# Mutating an antibody Fv against a Flavobacteriales PDZ domain-containing protein

The target is a PDZ domain-containing protein from Flavobacteriales: MNNELPQFKVTLGIMPNYADTKDGMLIDGVSENRPAALAGIRAGDVLTRIGSCEVTEIYSYMNCLSKVNPGDELPITVLRDGEELTVNVKF

The starting Fv, numbered sequentially along each chain: VH: QVQLVESGGGVVQPGRSLRLSCAASGFTFSDYAMHWVRQTTGKGLEWVAIISNDGGDKYYADSVKGRLTISRDNSKNTLYLQMNSLRVEDTALYYCARALDKSPTGLGPFDIWGQGTMVTVSS VL: DIQMTQSPSTLSASVGDRVTITCRASQSISKYLAWYQQKPGKAPNLLIYKASTLQSGVPSRFSGSGSGTEFTLTISSLQPDDFATYYCQQGLFKSTFGQGTRVEIK

The two are predicted to dock like this:
Amino acid sequence: MNNELPQFKVTLGIMPNYADTKDGMLIDGVSENRPAALAGIRAGDVLTRIGSCEVTEIYSYMNCLSKVNPGDELPITVLRDGEELTVNVKF
Amino acid sequence: QVQLVESGGGVVQPGRSLRLSCAASGFTFSDYAMHWVRQTTGKGLEWVAIISNDGGDKYYADSVKGRLTISRDNSKNTLYLQMNSLRVEDTALYYCARALDKSPTGLGPFDIWGQGTMVTVSS
Amino acid sequence: DIQMTQSPSTLSASVGDRVTITCRASQSISKYLAWYQQKPGKAPNLLIYKASTLQSGVPSRFSGSGSGTEFTLTISSLQPDDFATYYCQQGLFKSTFGQGTRVEIK
């Protein structure tokens, strides 16, 4: 019965990668003029944290995103070329 | 009755353009992300593109990026695929499909499919 | 990209047989796998999603199992109406499909 995906109130504007490596979620693509792009997040970044919520793969990403409300402004951490980068994202 | 009906397919020469339409009925079209999926006997099923319920997020398979454009008109309950610079490899039966999940990002498998419209690209 | 490999490519069976089709992902996809049935001249029809959840209206002889990289579709007692090609699909957005398994009724 409870087979529905998490409900999202916002969009980050990214295309997630579905591989479950447990090391963060690779971003396959970024949509123009959406929260991720406006904050400087790029395809190839590995998403590791949304606010205080840890992202290890697409399931944890969906869980983290489901907790975000419209208008929230949160730090988001990605790995880019092996370096952590934290950007402020407005949803 | 929930229904998707594709149209606009045909036979065209390489390098030409074609626009596909998908008419939706029997459900609230603006609640759902929509997809295009194509099928050939040689390569089977291949996902082509997704558009979010509001039309703001669009993503494409690498094989079609830059040549195909997905769009929607929610006031007309219609999904579109603009196909430019067509190649022989684009020859396929094109389906529109509804994502199962009612969310802005259109997650999940496809619970409703149209009948498909055939696109043939040949010299 | 995640590749999906189905086996067998073609399967011949008699009415009443138990039929099993396997789908293998090149990387773990947890349980985000769907199965489709496609009959000649028709669009694919969703059978199972989230690896084991039966879509409404699908006969109970169909079942799915698996997680991670290996998944199965089982038809417990094959019926004449089950002649079709079956596809697995991974992903929520950028989807990848298996190559298909054609089930022929003897």

All structures and binding effects described here are computed rather than measured.

## 1. Light Y32R

Light Y32R is predicted to reduce affinity sharply compared with the starting design. The CDR-L1 tyrosine rests against target L5, Y59 and M62, a largely nonpolar patch that may suit a long, positive side chain poorly. No reliable pose emerges, and the mutation is dropped.

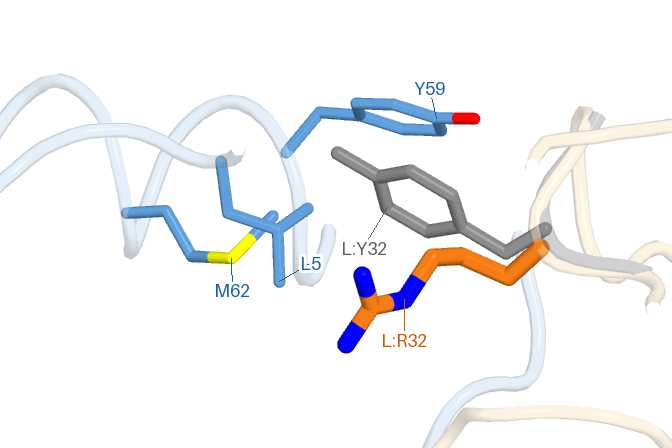
Light Y32R on the earlier pose, with the old side chain gray, the new one orange and target L5, Y59 and M62 blue. In every panel, a dashed line is a polar contact in that particular model; the text follows the consensus of the predictions, so the two can differ.

## 2. Heavy G56W/D101M

Heavy G56W/D101M produces much weaker predicted binding and is discarded. Heavy G56 in CDR-H2 grazes target S31 and R34, while heavy D101 in CDR-H3 meets target L5. Tryptophan may crowd its loop, but the variant cannot be placed confidently, and either mutation could be responsible.

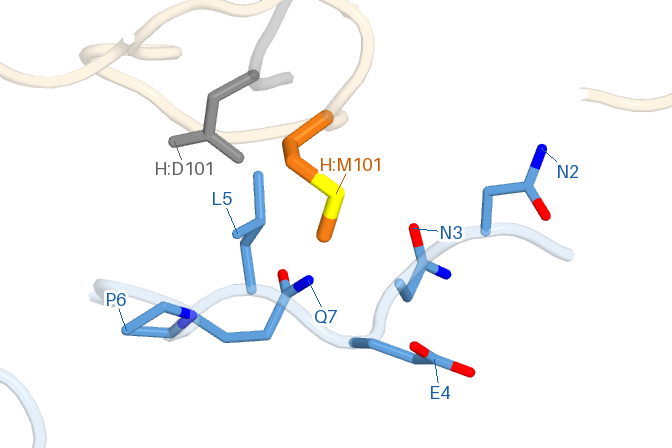
Heavy D101M beside target N2 through Q7.

## 3. Light G91D/L92R

Light G91D/L92R yields a binder expected to grip far less firmly than the starting design, which remains the lead. In CDR-L3, G91 skims target Y18, and L92 lies against target Y18 and M62. Burying charges here is plausibly costly, although the new pose is uncertain.

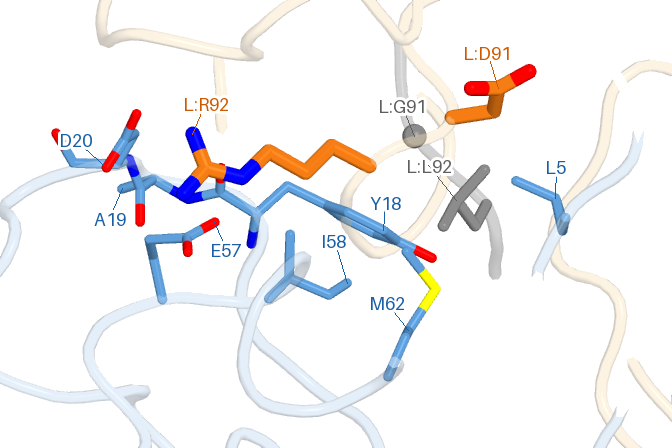
Light G91D/L92R on the earlier pose, with target residues including Y18 and M62.

## 4. Light S30R

Light S30R is a predicted gain for binding and becomes the current lead. Both serine and arginine contact target Y59, but the surrounding CDR-L1 contacts change. Light Q27 trades packing against target A19 for a hydrogen bond to the target Y18 backbone, the light S28 backbone switches its hydrogen bond from target D20 to Y59, and light Y32 reaches target P6. The benefit may therefore be indirect.

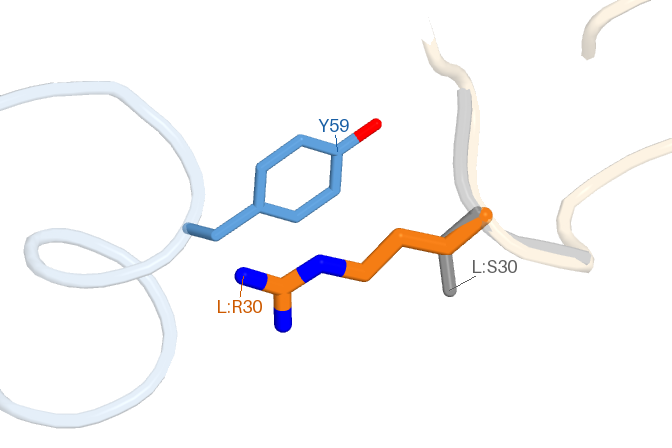
Light S30R beside target Y59, with the old binder laid onto the new pose.

## 5. Heavy T105I/light Y32D

In silico, the affinity of heavy T105I/light Y32D is about level with the current lead, which stays. In CDR-H3, isoleucine touches target F8 as threonine does. Light D32 replaces the ring's packing with a hydrogen bond to target Y59, and heavy D54 loses its salt bridge to target R34. Gains and losses may cancel; in this pairing, the ring is dispensable.

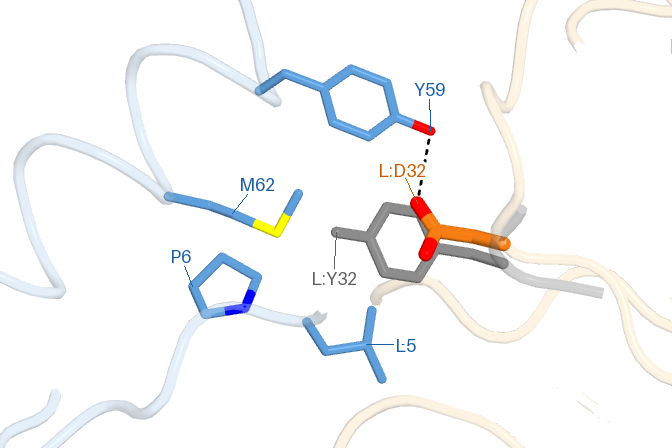
Light Y32D with target L5, P6, Y59 and M62.

## 6. Heavy G108A/light L92Y

The computed verdict on heavy G108A/light L92Y is greatly reduced binding, so neither is kept. Alanine loses glycine's marginal CDR-H3 contact with target L5. Light Y92 retains target M62 but exchanges packing against target Y18 and Y59 for L5. Its backbone bonds to target Y18 while light Q27 and K94 lose their bonds there, suggesting that added bulk disturbs the neighbours.

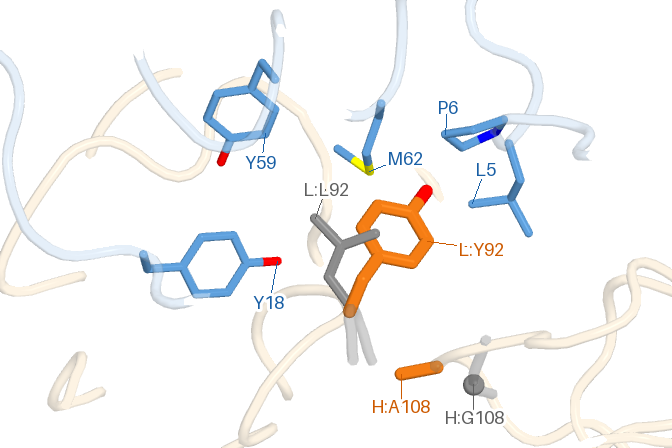
Heavy G108A/light L92Y with target L5, P6, Y18, Y59 and M62.

## 7. Light Y32P

Light Y32P is predicted to lower affinity steeply against the current lead and is rejected. Proline removes the ring that meets target P6, Y59 and M62 without offering aspartate's hydrogen bond. It may also distort CDR-L1, though no dependable pose confirms this.

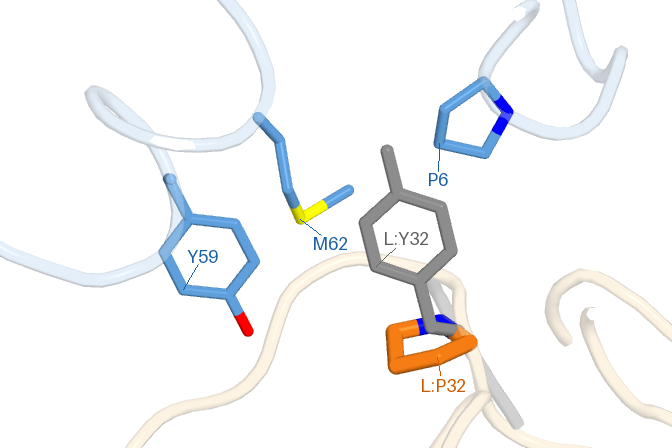
Light Y32P on the earlier pose, with target P6, Y59 and M62.

## 8. Heavy D54G/light R30Y

Heavy D54G/light R30Y produces far weaker modelled binding and is set aside. Glycine removes a CDR-H2 carboxylate paired with target R34, and tyrosine replaces the arginine lying against target Y59. With the pose unresolved, the two effects cannot be separated.

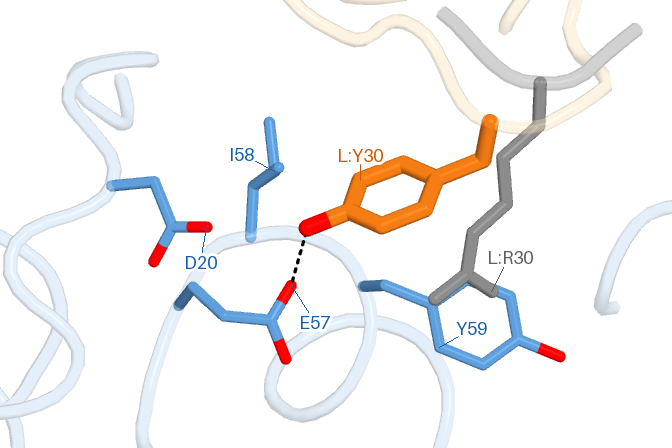
Light R30Y with target D20, E57, I58 and Y59.

## 9. Heavy Y59F/L107Q

Heavy Y59F/L107Q yields a binder predicted to grip much more firmly, and it becomes the current lead. In CDR-H2, phenylalanine keeps the packing against target G13, I14 and M15 but gives up hydrogen bonds to target S31 and the I14 backbone. In CDR-H3, glutamine largely withdraws from target F8, which heavy S103 now contacts. The lost hydroxyl's bonds may not repay the cost of shedding water, but neither mutation can be credited alone.

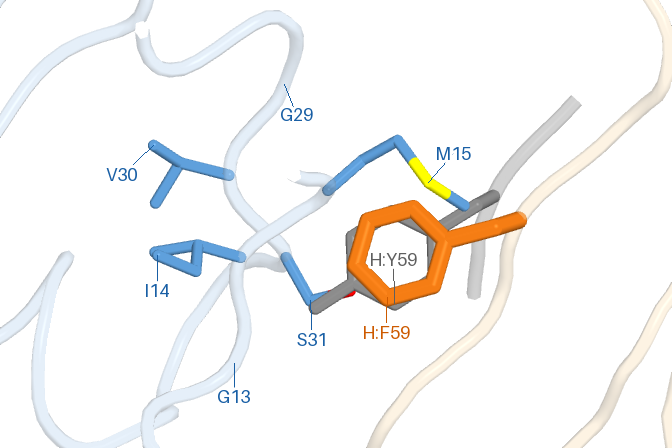
Heavy Y59F with target G13 through M15 and G29 through S31.

## 10. Heavy T105W/light F93W

Heavy T105W/light F93W is a large predicted loss for binding and is dropped. Light F93 in CDR-L3 nestles among target M15, P16, I58, Y61 and M62; tryptophan gains target F8 but loses Y61. Heavy W105 presses against target T11, while heavy D57 loses its packing there and heavy D54 its salt bridge. The larger rings may displace useful contacts.

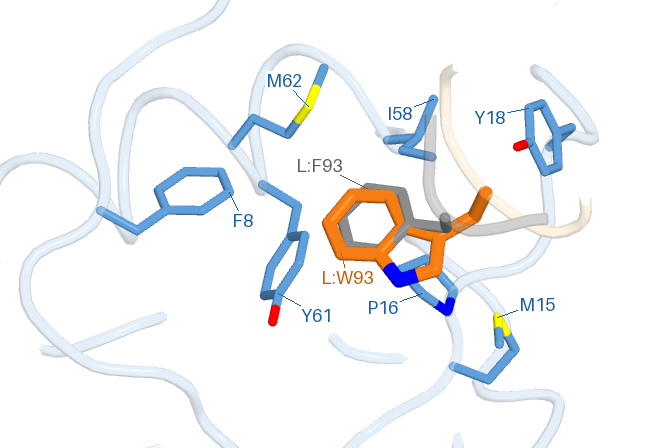
Light F93W among target F8, M15, P16, Y18, I58, Y61 and M62.

## 11. Heavy G56L/D57I

In silico, the affinity of heavy G56L/D57I falls far below the current lead, which stands. The heavy L56 backbone bonds to target S31 in place of heavy K58. Isoleucine still touches target T11 and R34 but cannot reproduce aspartate's hydrogen bond and salt bridge. Heavy D54 also releases target R34, so lost charge pairing is a likely contributor.

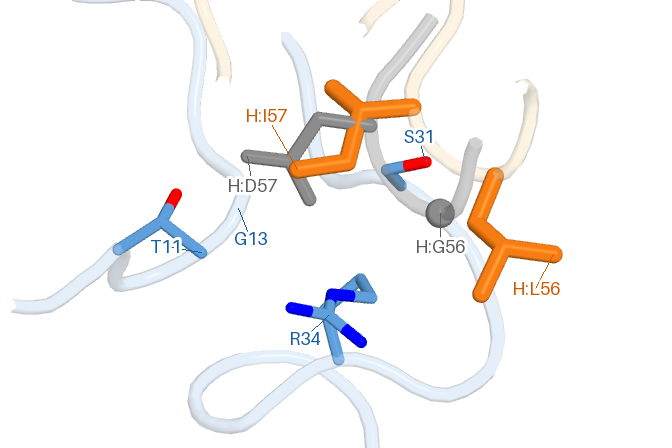
Heavy G56L/D57I with target T11, G13, S31 and R34.

## 12. Heavy F59Y/G106F

The predicted verdict on heavy F59Y/G106F is much reduced binding, and both are discarded. Tyrosine recovers its hydrogen bonds to target I14 and S31 but leaves G13. Heavy F106 in CDR-H3, like the glycine it replaces, makes no lasting target contact. Restoring hydrogen bonds does not guarantee a better design.

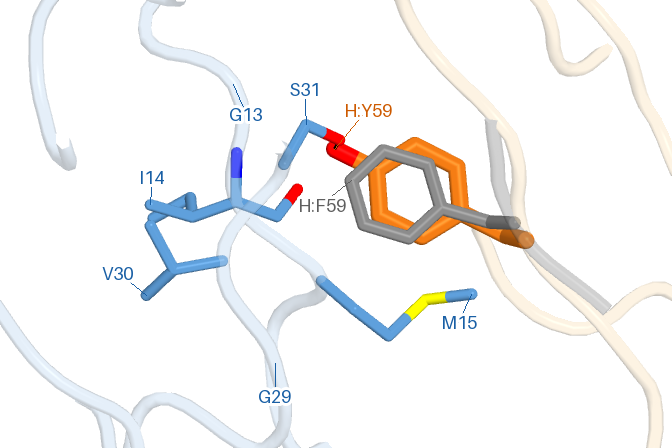
Heavy F59Y with target G13 through M15 and G29 through S31.

## 13. Heavy G106Y

Heavy G106Y is predicted to cut affinity severely, leaving the current lead in place. Tyrosine reaches target L5, but the pose shifts. Light R30 gains a salt bridge to target E57, while heavy D54, D57 and P104 lose contacts with target R34, T11 and K9, respectively. Glycine's size or flexibility may help seat CDR-H3, which could also explain the preceding variant.

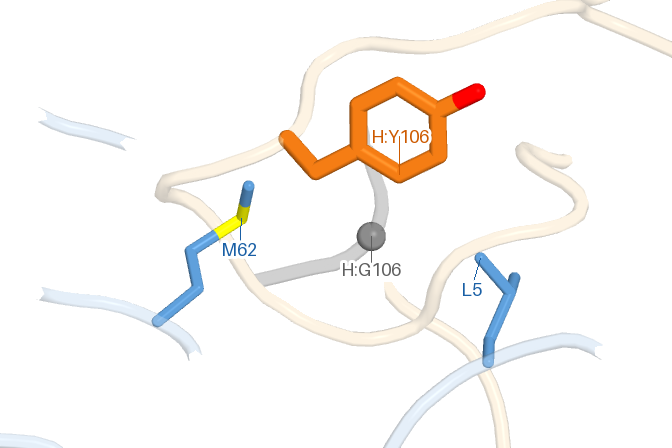
Heavy G106Y with target L5 and M62, the old binder laid onto the new pose.

## 14. Heavy Q107K/light K94P

Heavy Q107K/light K94P produces far weaker computed binding and is rejected. Light K94 in CDR-L3 touches target M15, bonds through its backbone to target Y18 and pairs with target D28; proline keeps none of this. Heavy K107 takes over those partners in a different pose, apparently without compensating.

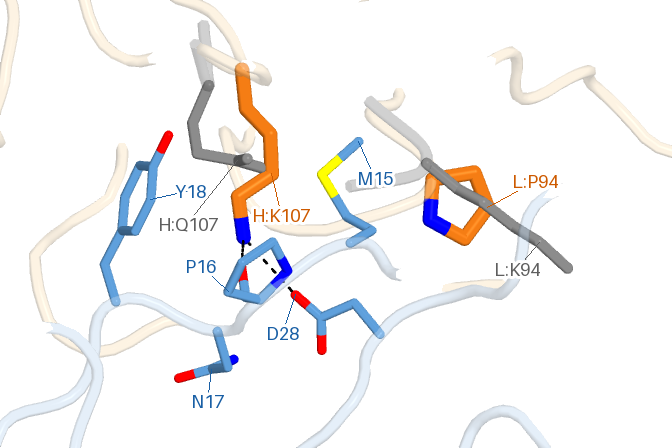
Heavy Q107K/light K94P with target M15 through Y18 and D28, the old binder laid onto the new pose.

## 15. Heavy D101N/Q107G

Heavy D101N/Q107G yields a binder expected to grip more firmly than the current lead, and both mutations are kept. Aspartate only brushes target Q7, whereas asparagine, a hydrogen-bond donor, bonds to the target P6 backbone and rests against target L5. Glycine makes no persistent contact but may let CDR-H3 settle, as heavy L100 and P104 reach target L5 and F8. The separate contributions are unknown.

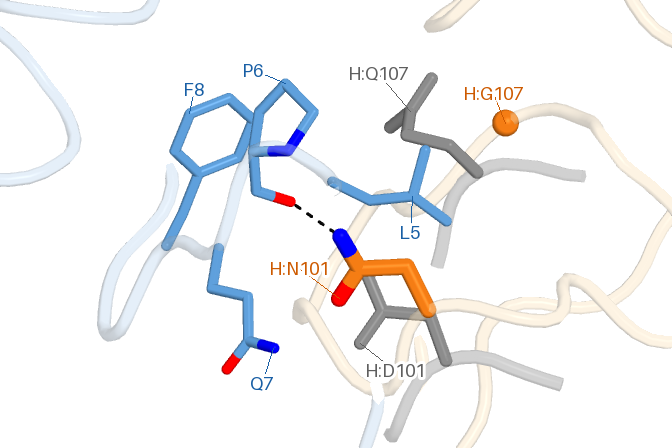
Heavy D101N/Q107G with target L5 through F8.

## What the target wants from a binder

The best design carries light S30R and heavy Y59F/D101N/L107G, and is predicted to bind far better than the start, in a confidently modelled pose.

Its sequence: VH: QVQLVESGGGVVQPGRSLRLSCAASGFTFSDYAMHWVRQTTGKGLEWVAIISNDGGDKFYADSVKGRLTISRDNSKNTLYLQMNSLRVEDTALYYCARALNKSPTGGGPFDIWGQGTMVTVSS VL: DIQMTQSPSTLSASVGDRVTITCRASQSIRKYLAWYQQKPGKAPNLLIYKASTLQSGVPSRFSGSGSGTEFTLTISSLQPDDFATYYCQQGLFKSTFGQGTRVEIK

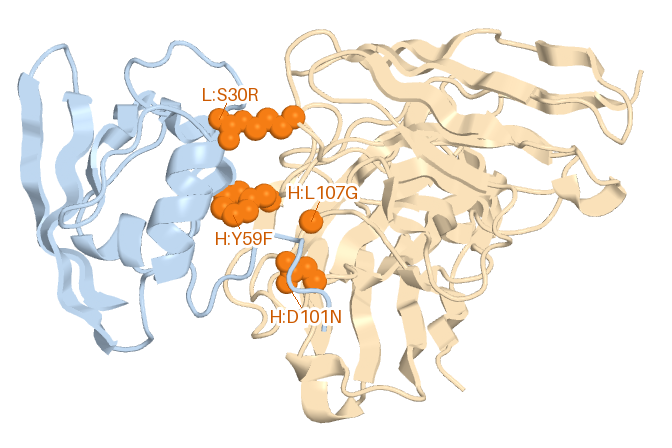
The final complex, with the target pale blue, the binder pale orange and side chains that differ from the start as orange spheres.

The predictions favor closely fitted nonpolar side chains: heavy F59 against target G13 through M15, light F93 among target M15, P16, I58, Y61 and M62, and light L92 and Y32 against target P6 and M62. Aspartate is tolerated at light position 32, at least alongside heavy T105I.

Around these, they favor complementary charges: heavy D54 and D57 for target R34, light K94 for target D28 and, in the final model, light R30 for target E57. Hydrogen bonds tie the CDR-L3 backbone to target Y18, and heavy N101 and S103 to the target backbone at P6 and F8.

Glycine suits heavy position 106 and, together with heavy N101, position 107. The clearest things to avoid are arginine or proline at light position 32 and tyrosine at heavy position 106. Paired mutations also argue, less directly, against enlarging light L92 or F93 and against removing the charged partners.